# Mutations at the interface between a nanobody and a Mesorhizobium nucleotidyltransferase

A protein surface that mixes strand and helix poses a problem of chemical matching. Backbone amides and carbonyls need hydrogen-bond partners, nonpolar side chains favor being covered, and charged groups are costly to bury without compensation. The site considered here presents all three, on a nucleotidyltransferase domain-containing protein from Mesorhizobium sp. The binder is a nanobody (VHH) of 124 residues.

Target sequence: MKSRSLLQAAGVFEMIFACRVAGICSDWYVFGSVARGAQLPSDIDILCIVQKPGDVSAVYRASEVHLLRAPIHLRILSVENEASLNFIKRCSAVPLL

Starting nanobody sequence: QVQLQESGGGLVQAGGSLKLSCTASGLYFSNYIMGWFRQIARKKREFVASILGGGGSTNYLDSVKGRFIISRDDAKNTLYLQMNSLKPEDTAVYYCAAAEYTTRLGLVENYDYWGQGTQVTVSS

In silico complex, binder last:
Amino acid sequence: MKSRSLLQAAGVFEMIFACRVAGICSDWYVFGSVARGAQLPSDIDILCIVQKPGDVSAVYRASEVHLLRAPIHLRILSVENEASLNFIKRCSAVPLL
Amino acid sequence: QVQLQESGGGLVQAGGSLKLSCTASGLYFSNYIMGWFRQIARKKREFVASILGGGGSTNYLDSVKGRFIISRDDAKNTLYLQMNSLKPEDTAVYYCAAAEYTTRLGLVENYDYWGQGTQVTVSS
Repeated sequence: MKSRSLLQAAGVFEMIFACRVAGICSDWYVFGSVARGAQLPSDIDILCIVQKPGDVSAVYRASEVHLLRAPIHLRILSVENEASLNFIKRCSAVPLL
Repeated sequence: QVQLQESGGGLVQAGGSLKLSCTASGLYFSNYIMGWFRQIARKKREFVASILGGGGSTNYLDSVKGRFIISRDDAKNTLYLQMNSLKPEDTAVYYCAAAEYTTRLGLVENYDYWGQGTQVTVSS
């Protein structure tokens, strides 16, 4: 799938691995035009779901150097807020890894 | 349950000042990006200012830079907007908004929780 090559080139998987090395329990998704198969998107929409609300800032800190390298639109939500917001379903987000 | 409540709006003459407040409950305030948006009559809400949690960086709409100061007091779960040198074009309903995290701080759709709004009217 072309989306995986695009995500790899943008450093998305490096960003995910940095969070996992930091010990953050997180689930990752792509949404927006890349999830719909866009060939040349202007940005890459990524969602991270964390188990603990305190990990929201931890994900941001582990991600920030990667966010400088590519036009990544990152949203981070706690599991509790995702349950209330239903963002994954509303945006047809697709799991990564 | 998250609640945001704005206060401090009112009528002021051009060149005057107002300070808006927004109190928050039902969330860990320091984990949230907080923003101010405004809606001029019959237009879409526009970004005014945002502030990251934990005394983080601020961002402003270009037309308010140097006149408006966003701040927060995490111990009081309160967001502020100090508005100075007010102009008639600043007349709007001002909204407080919150999101856990987004890299796109100026987009209305990235904020998940909203207050009811407070009217600011600047007379010439």

All structures and effects on binding described here come from computation, and none is measured. Residues are numbered sequentially along each chain, without an antibody numbering scheme. Every mutation is in the nanobody, and each mutant is made from and compared with the baseline, the best design up to that point. The first baseline is the starting sequence, which the model cannot place reliably on the target.

## CDR3 and the target strand

T103→S, in CDR3, strengthens the modelled interaction and becomes the baseline. A defined complex now appears, in which S103 hydrogen-bonds to the backbone of target I72 and L74, lies against L74 and pairs with it main chain to main chain. Serine keeps threonine's hydroxyl but lacks its methyl group, which may let the loop approach the strand more closely. With no dependable starting structure to compare, this remains an inference.

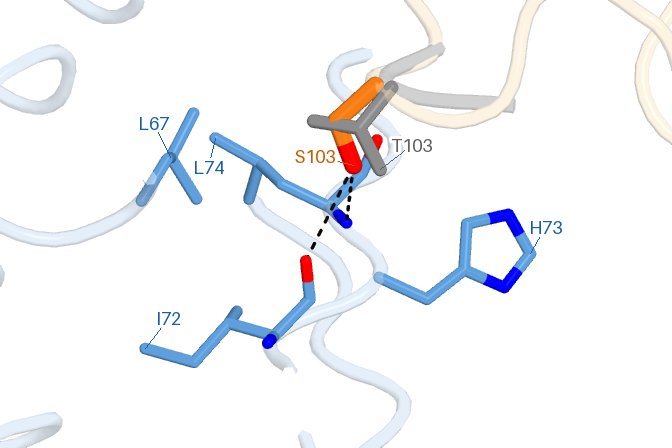
T103→S beside target L67, I72, H73 and L74, with the old side chain in gray, the new one in orange and target residues in blue. Only one of the repeated predictions is pictured each time, with dashes for its possible hydrogen bonds; the discussion ignores those that don't recur across predictions.

With Y101→L, also in CDR3, the modelled interaction becomes much weaker. In the baseline, Y101 rests against target Y60, L74 and I76, while its backbone hydrogen-bonds to R75 and to the main chain of I76. The mutant has no reliable docking position. Leucine is also hydrophobic, so the loss suggests that this patch needs the reach or flat shape of the aromatic ring.

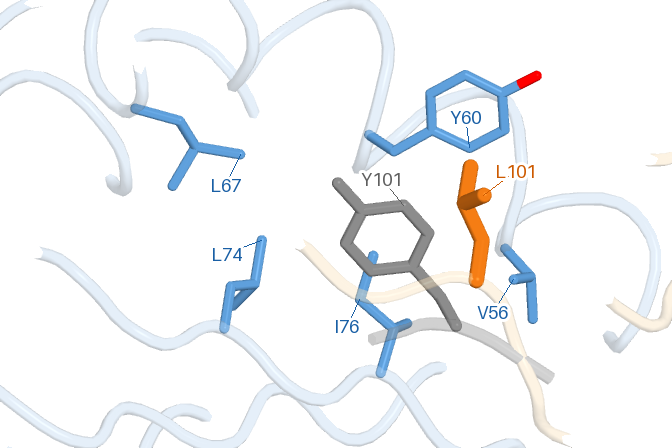
Y101→L, overlaid on the baseline complex, near target V56, Y60, L67, L74 and I76.

N110→E gives a stronger modelled interaction and is carried forward. The asparagine at this CDR3 position hydrogen-bonds to target H73, lies against R75 and makes a backbone hydrogen bond to that arginine. Glutamate preserves the hydrogen bonds but packs against H73 instead. Its extra length and its negative charge near R75 may help, although no salt bridge is seen. The gain comes despite the loss of a hydrogen bond from nanobody R104 to the backbone of target I72.

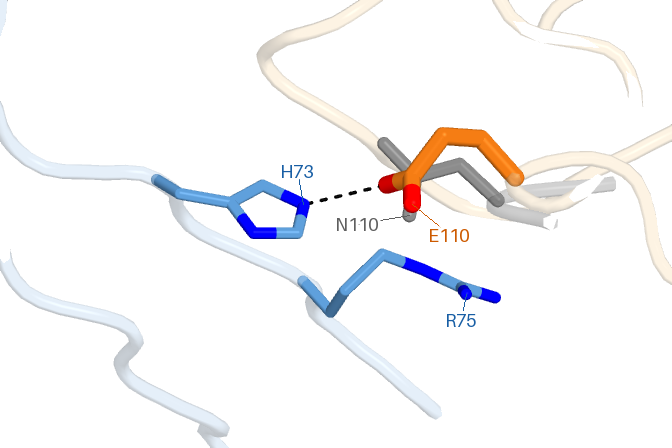
N110→E next to target H73 and R75.

T102→D/R104→K/Y113→F greatly weakens the modelled interaction. Of these CDR3 residues, T102 only grazes target H73, L74 and R75, R104 forms a salt bridge with D43 and leans on H73, and Y113 hydrogen-bonds to N81 while covering L85. The mutant can no longer be placed with confidence. A new charge beside the strand, the missing guanidinium group or the missing tyrosine hydroxyl could each be responsible.

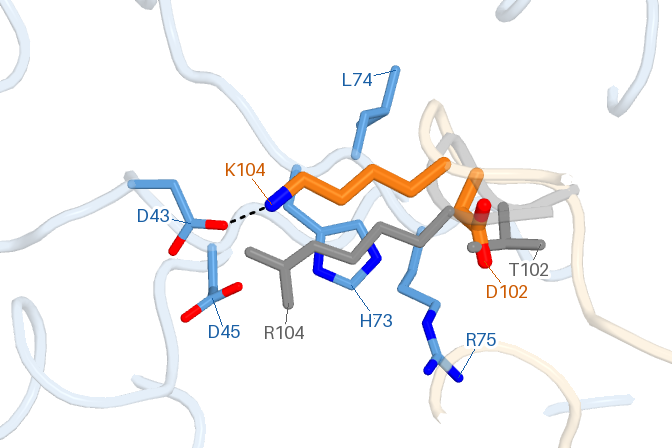
T102→D and R104→K with target D43, D45, H73, L74 and R75.

## The strand and its neighboring helices

G53→W, in CDR2, makes the modelled interaction far weaker. The glycine has no persistent contact with the target, yet replacing it leaves the complex undefined. No lost contact explains this, though the loop may have trouble accommodating so large a side chain in this sequence.

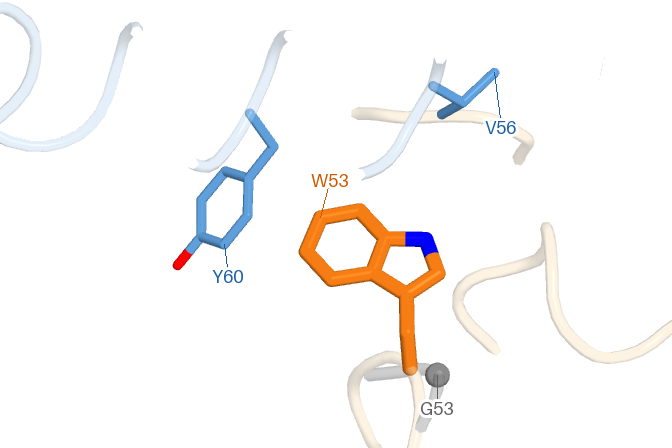
G53→W, overlaid on the baseline complex, near target V56 and Y60.

For Y32→H/R104→K/E110→P, the modelled interaction is much weaker, with no settled binding mode. The mutations affect the hydrogen bond from CDR1 residue Y32 to target N81, the salt bridge from R104 to target D43, and the contacts of E110 with target H73 and R75. Proline also removes a backbone NH and constrains the loop. R104→K has now appeared in two weakened mutants, but never alone, so its own effect is unknown.

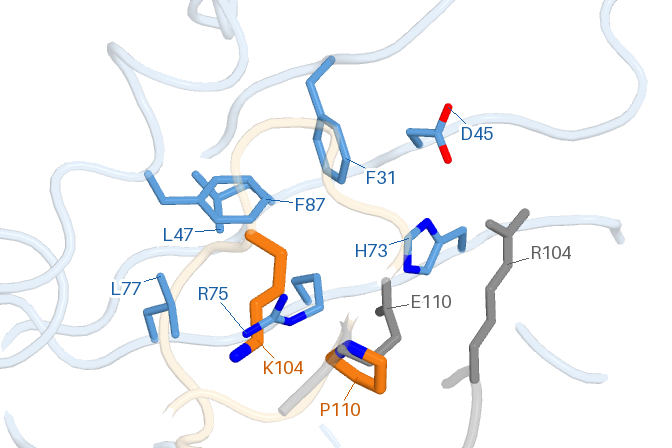
E110→P and R104→K, overlaid on the baseline complex, with target residues including D45, H73, R75 and L77.

E110→K sharply weakens the modelled interaction, and the nanobody loses its defined position. Lysine cannot accept a hydrogen bond from target H73 as glutamate or asparagine can. It would also bring a positive charge close to target R75, which is probably unfavorable.

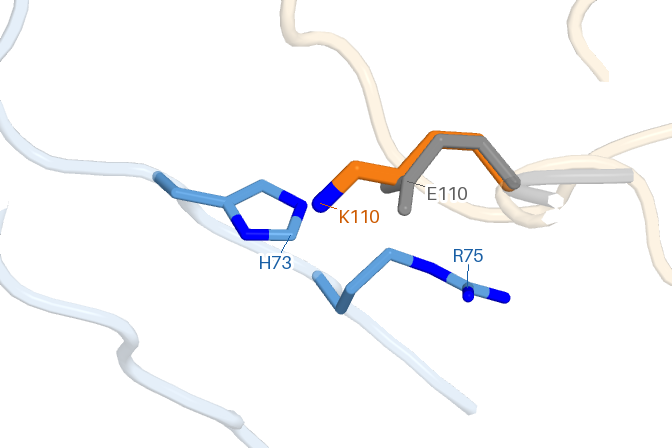
E110→K, overlaid on the baseline complex, beside target H73 and R75.

Y101→T yields a much weaker modelled interaction. In this baseline the tyrosine reaches target L67 as well as Y60, L74 and I76. The short, branched threonine is unlikely to span that surface, and the model finds no dependable arrangement for the mutant.

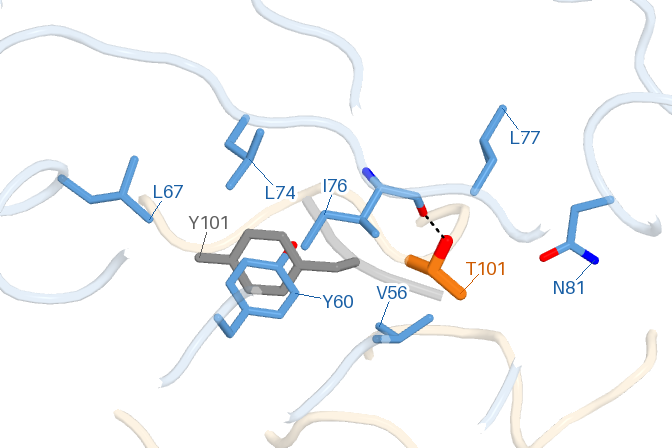
Y101→T among target residues including V56, Y60, L67, L74 and I76.

With E100→L/R104→S, the modelled interaction weakens greatly and the docking becomes uncertain. CDR3 residue E100 sits against target V56, L77, S78 and N81, hydrogen-bonding to N81 and to both the side chain and backbone of S78. Leucine could offer packing but none of those side-chain hydrogen bonds, while serine at 104 cannot form the salt bridge with target D43. Either loss could account for the result.

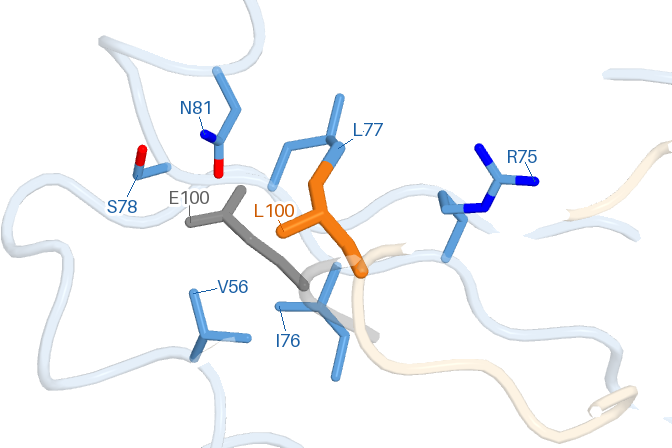
E100→L with target V56, R75, I76, L77, S78 and N81.

E110→T leaves the modelled interaction far weaker, with no reliable complex. Threonine is polar and uncharged like the original asparagine, so loss of charge is an incomplete explanation. Asparagine and glutamate both offer a carbonyl-type oxygen to target H73, whereas threonine's hydroxyl may sit too close to the backbone to reach it.

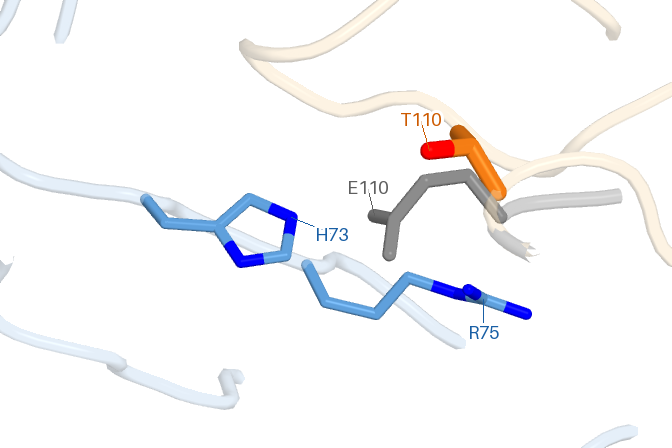
E110→T next to target H73 and R75.

Y101→A also makes the modelled interaction much weaker. A methyl group cannot replace the ring's contacts with target Y60, L67, L74 and I76. Alanine could in principle make the same backbone hydrogen bonds, but no defined complex forms, suggesting that the strand pairing depends on the side chain being seated.

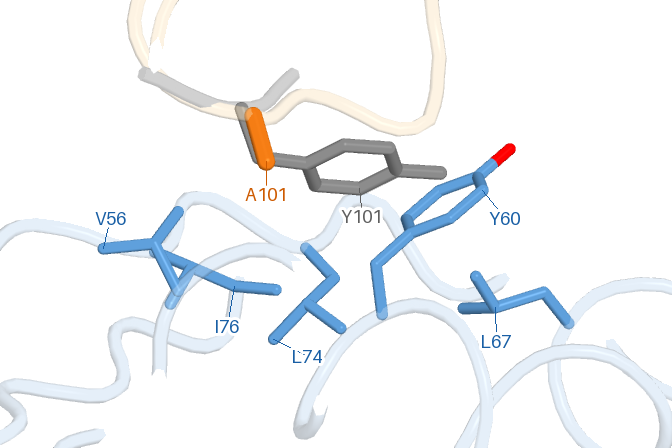
Y101→A near target V56, Y60, L67, L74 and I76.

## The middle of CDR3 and the CDR2 loop

L105→P strengthens the modelled interaction and joins the baseline. Neither leucine nor proline at this CDR3 position makes lasting contact with the target, so the contacts do not explain the gain. Proline may help hold the loop in a shape that presents the neighboring S103 and R104.

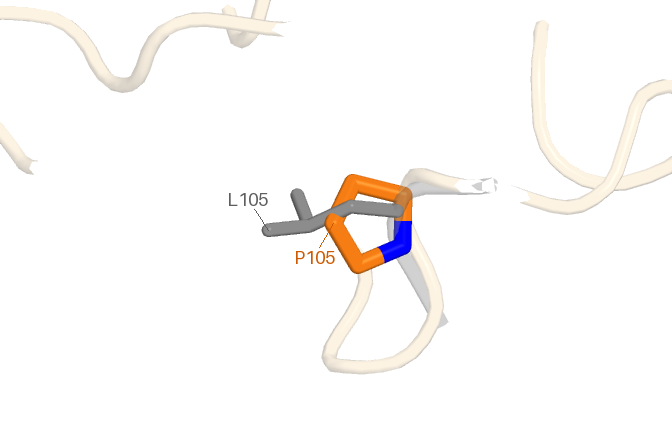
L105→P, with no target residue close enough to be drawn.

G53→W, now on the baseline carrying P105, greatly weakens the modelled interaction. As before, a glycine with no regular target contact is replaced and the nanobody cannot be placed reliably. The proline in CDR3 does not make this mutation tolerable.

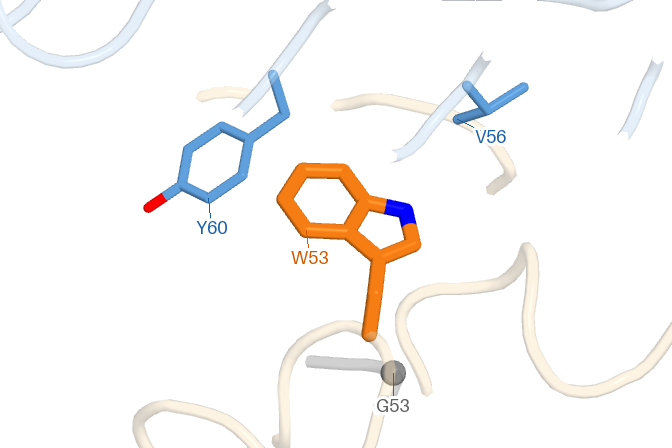
G53→W, overlaid on the baseline complex, beside target V56 and Y60.

G56→S, in CDR2, leaves the modelled interaction essentially unchanged and is not retained. Neither residue engages the target consistently, so the added hydroxyl appears to have no partner there.

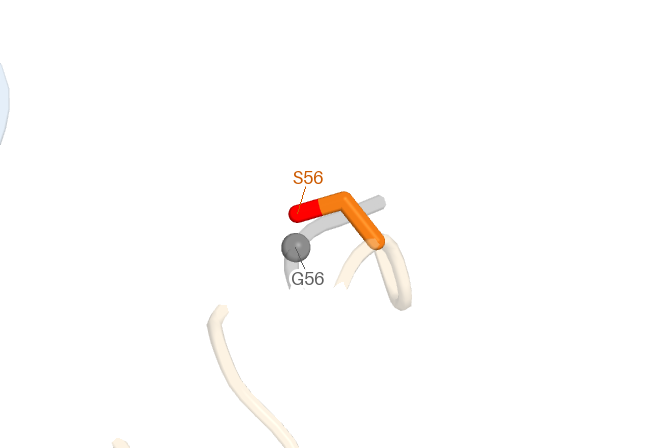
G56→S in the nanobody, with no target residue near enough to be shown.

G53→W/T58→I/G106→R makes the modelled interaction stronger, and all three mutations enter the baseline. Where glycine made no steady contact, W53 now lies against target S57 and Y60, a helical surface plausibly suited to a broad aromatic ring. Elsewhere, nanobody Y101 gains packing against target L67, and Y113 against N81. Positions 58 in CDR2 and 106 in CDR3 stay clear of the target both before and after. Since tryptophan alone is strongly unfavorable, I58, R106 or both presumably help accommodate it, but the gain belongs to the combination.

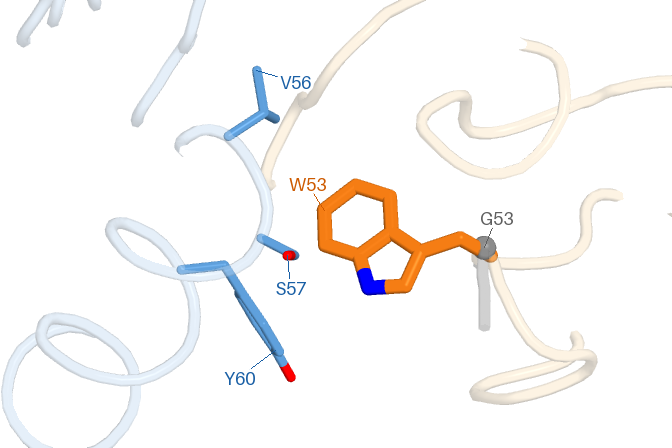
G53→W with target V56, S57 and Y60.

With S57→R in the nanobody's CDR2, the modelled interaction stays about the same, and serine is kept. The serine makes no sustained target contact, and the longer arginine only brushes target Y60 and E64. Proximity to an opposite charge does not produce a salt bridge here.

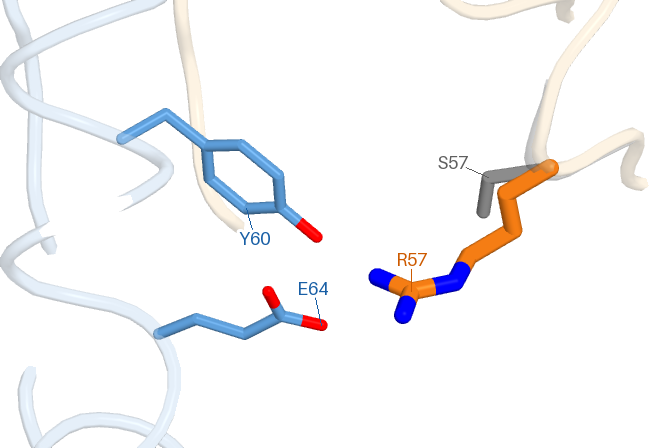
Nanobody S57→R near target Y60 and E64.

## CDR1 and the flanks of CDR3

Y32→M has little effect on the modelled interaction, so the baseline keeps tyrosine. Methionine gives up the hydrogen bond to target N81 and makes no lasting contact in its place. That bond appears dispensable, perhaps because nanobody E100 and Y113 also engage N81.

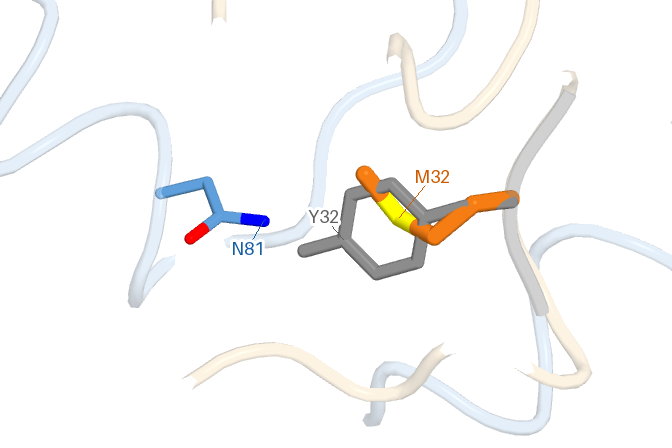
Y32→M beside target N81.

Y28→T/A99→V gives a stronger modelled interaction, and both mutations are carried forward. In CDR1, threonine drops the tyrosine's glancing contact with target P53. In CDR3, valine just reaches target R75, where alanine had no steady contact. Nanobody R104 gains packing against target D43, while Y101 loses its contact with L67. These small shifts do not clearly explain the gain, and neither mutation is tested alone.

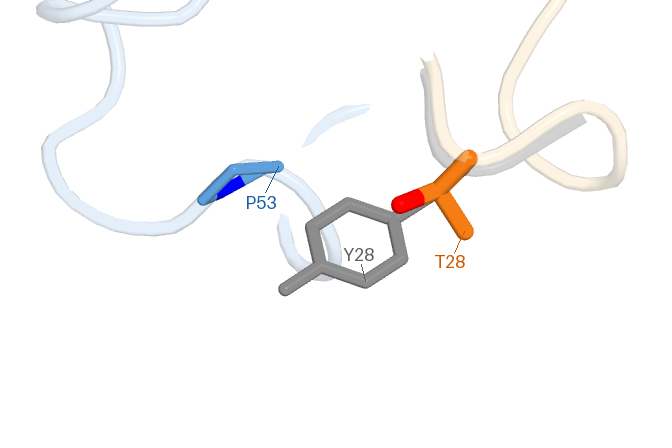
Y28→T near target P53.

Y101→S/D112→T makes the modelled interaction far weaker, leaving no well-defined complex. Serine removes the ring that covers target Y60, L74 and I76. Threonine removes the charge of CDR3 residue D112, which forms a salt bridge with target R75 and lies against L85. The other substitutions at 101 suggest that losing tyrosine would suffice, so the importance of D112 remains unresolved.

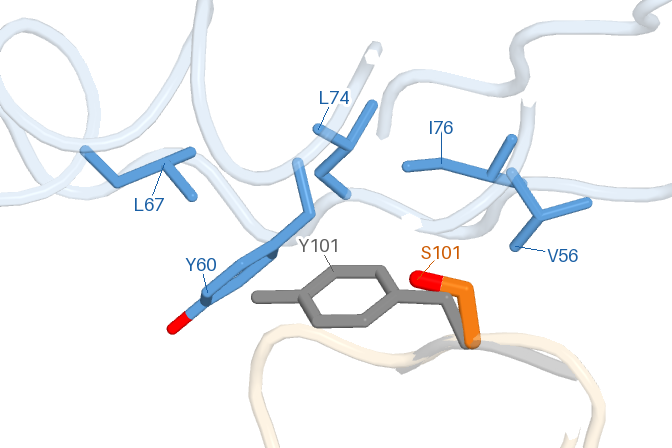
Y101→S with target V56, Y60, L67, L74 and I76.

## What the target asks of a binder

The best design overall carries Y28→T/G53→W/T58→I/A99→V/T103→S/L105→P/G106→R/N110→E. Its modelled interaction is far stronger than that of the starting nanobody, and its interface is predicted with confidence.

Final nanobody sequence: QVQLQESGGGLVQAGGSLKLSCTASGLTFSNYIMGWFRQIARKKREFVASILWGGGSINYLDSVKGRFIISRDDAKNTLYLQMNSLKPEDTAVYYCAAVEYTSRPRLVEEYDYWGQGTQVTVSS

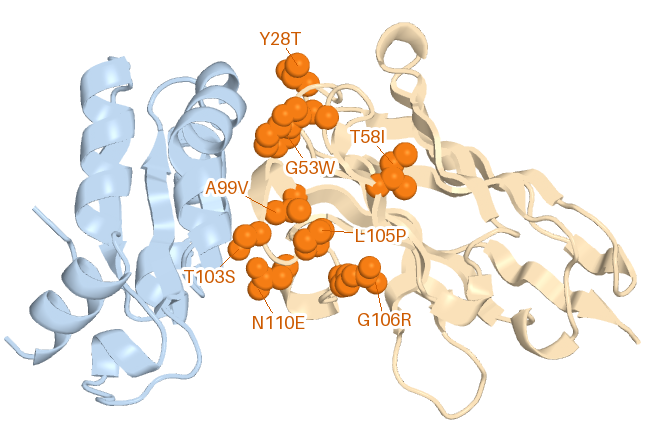
The whole final complex, with the target in pale blue, the nanobody in pale orange and the side chains that differ from the start as orange spheres.

The predictions favor a CDR3 that pairs with the target strand from I72 to S78 through the backbone of positions 101 and 103. They favor tyrosine at 101 to cover target Y60, L74 and I76, the small hydroxyl-bearing serine at 103, and glutamate at 110 to hydrogen-bond with target H73.

Around this core, nanobody E100 hydrogen-bonds to target S78 and N81, R104 pairs with D43, D112 pairs with R75, and Y113 meets N81 and L85. Keeping these charged and hydrogen-bonding side chains is the cautious choice, although each is changed only alongside other mutations. Proline is favored at 105 despite making no contact. W53 adds packing against target V56, S57 and Y60, but is favored only in the company of I58 and R106. Nanobody positions 32, 56 and 57 tolerate the substitutions tried without benefiting from them.

The predictions argue against smaller, nonaromatic residues at 101, lysine or threonine at 110, and tryptophan at 53 introduced on its own.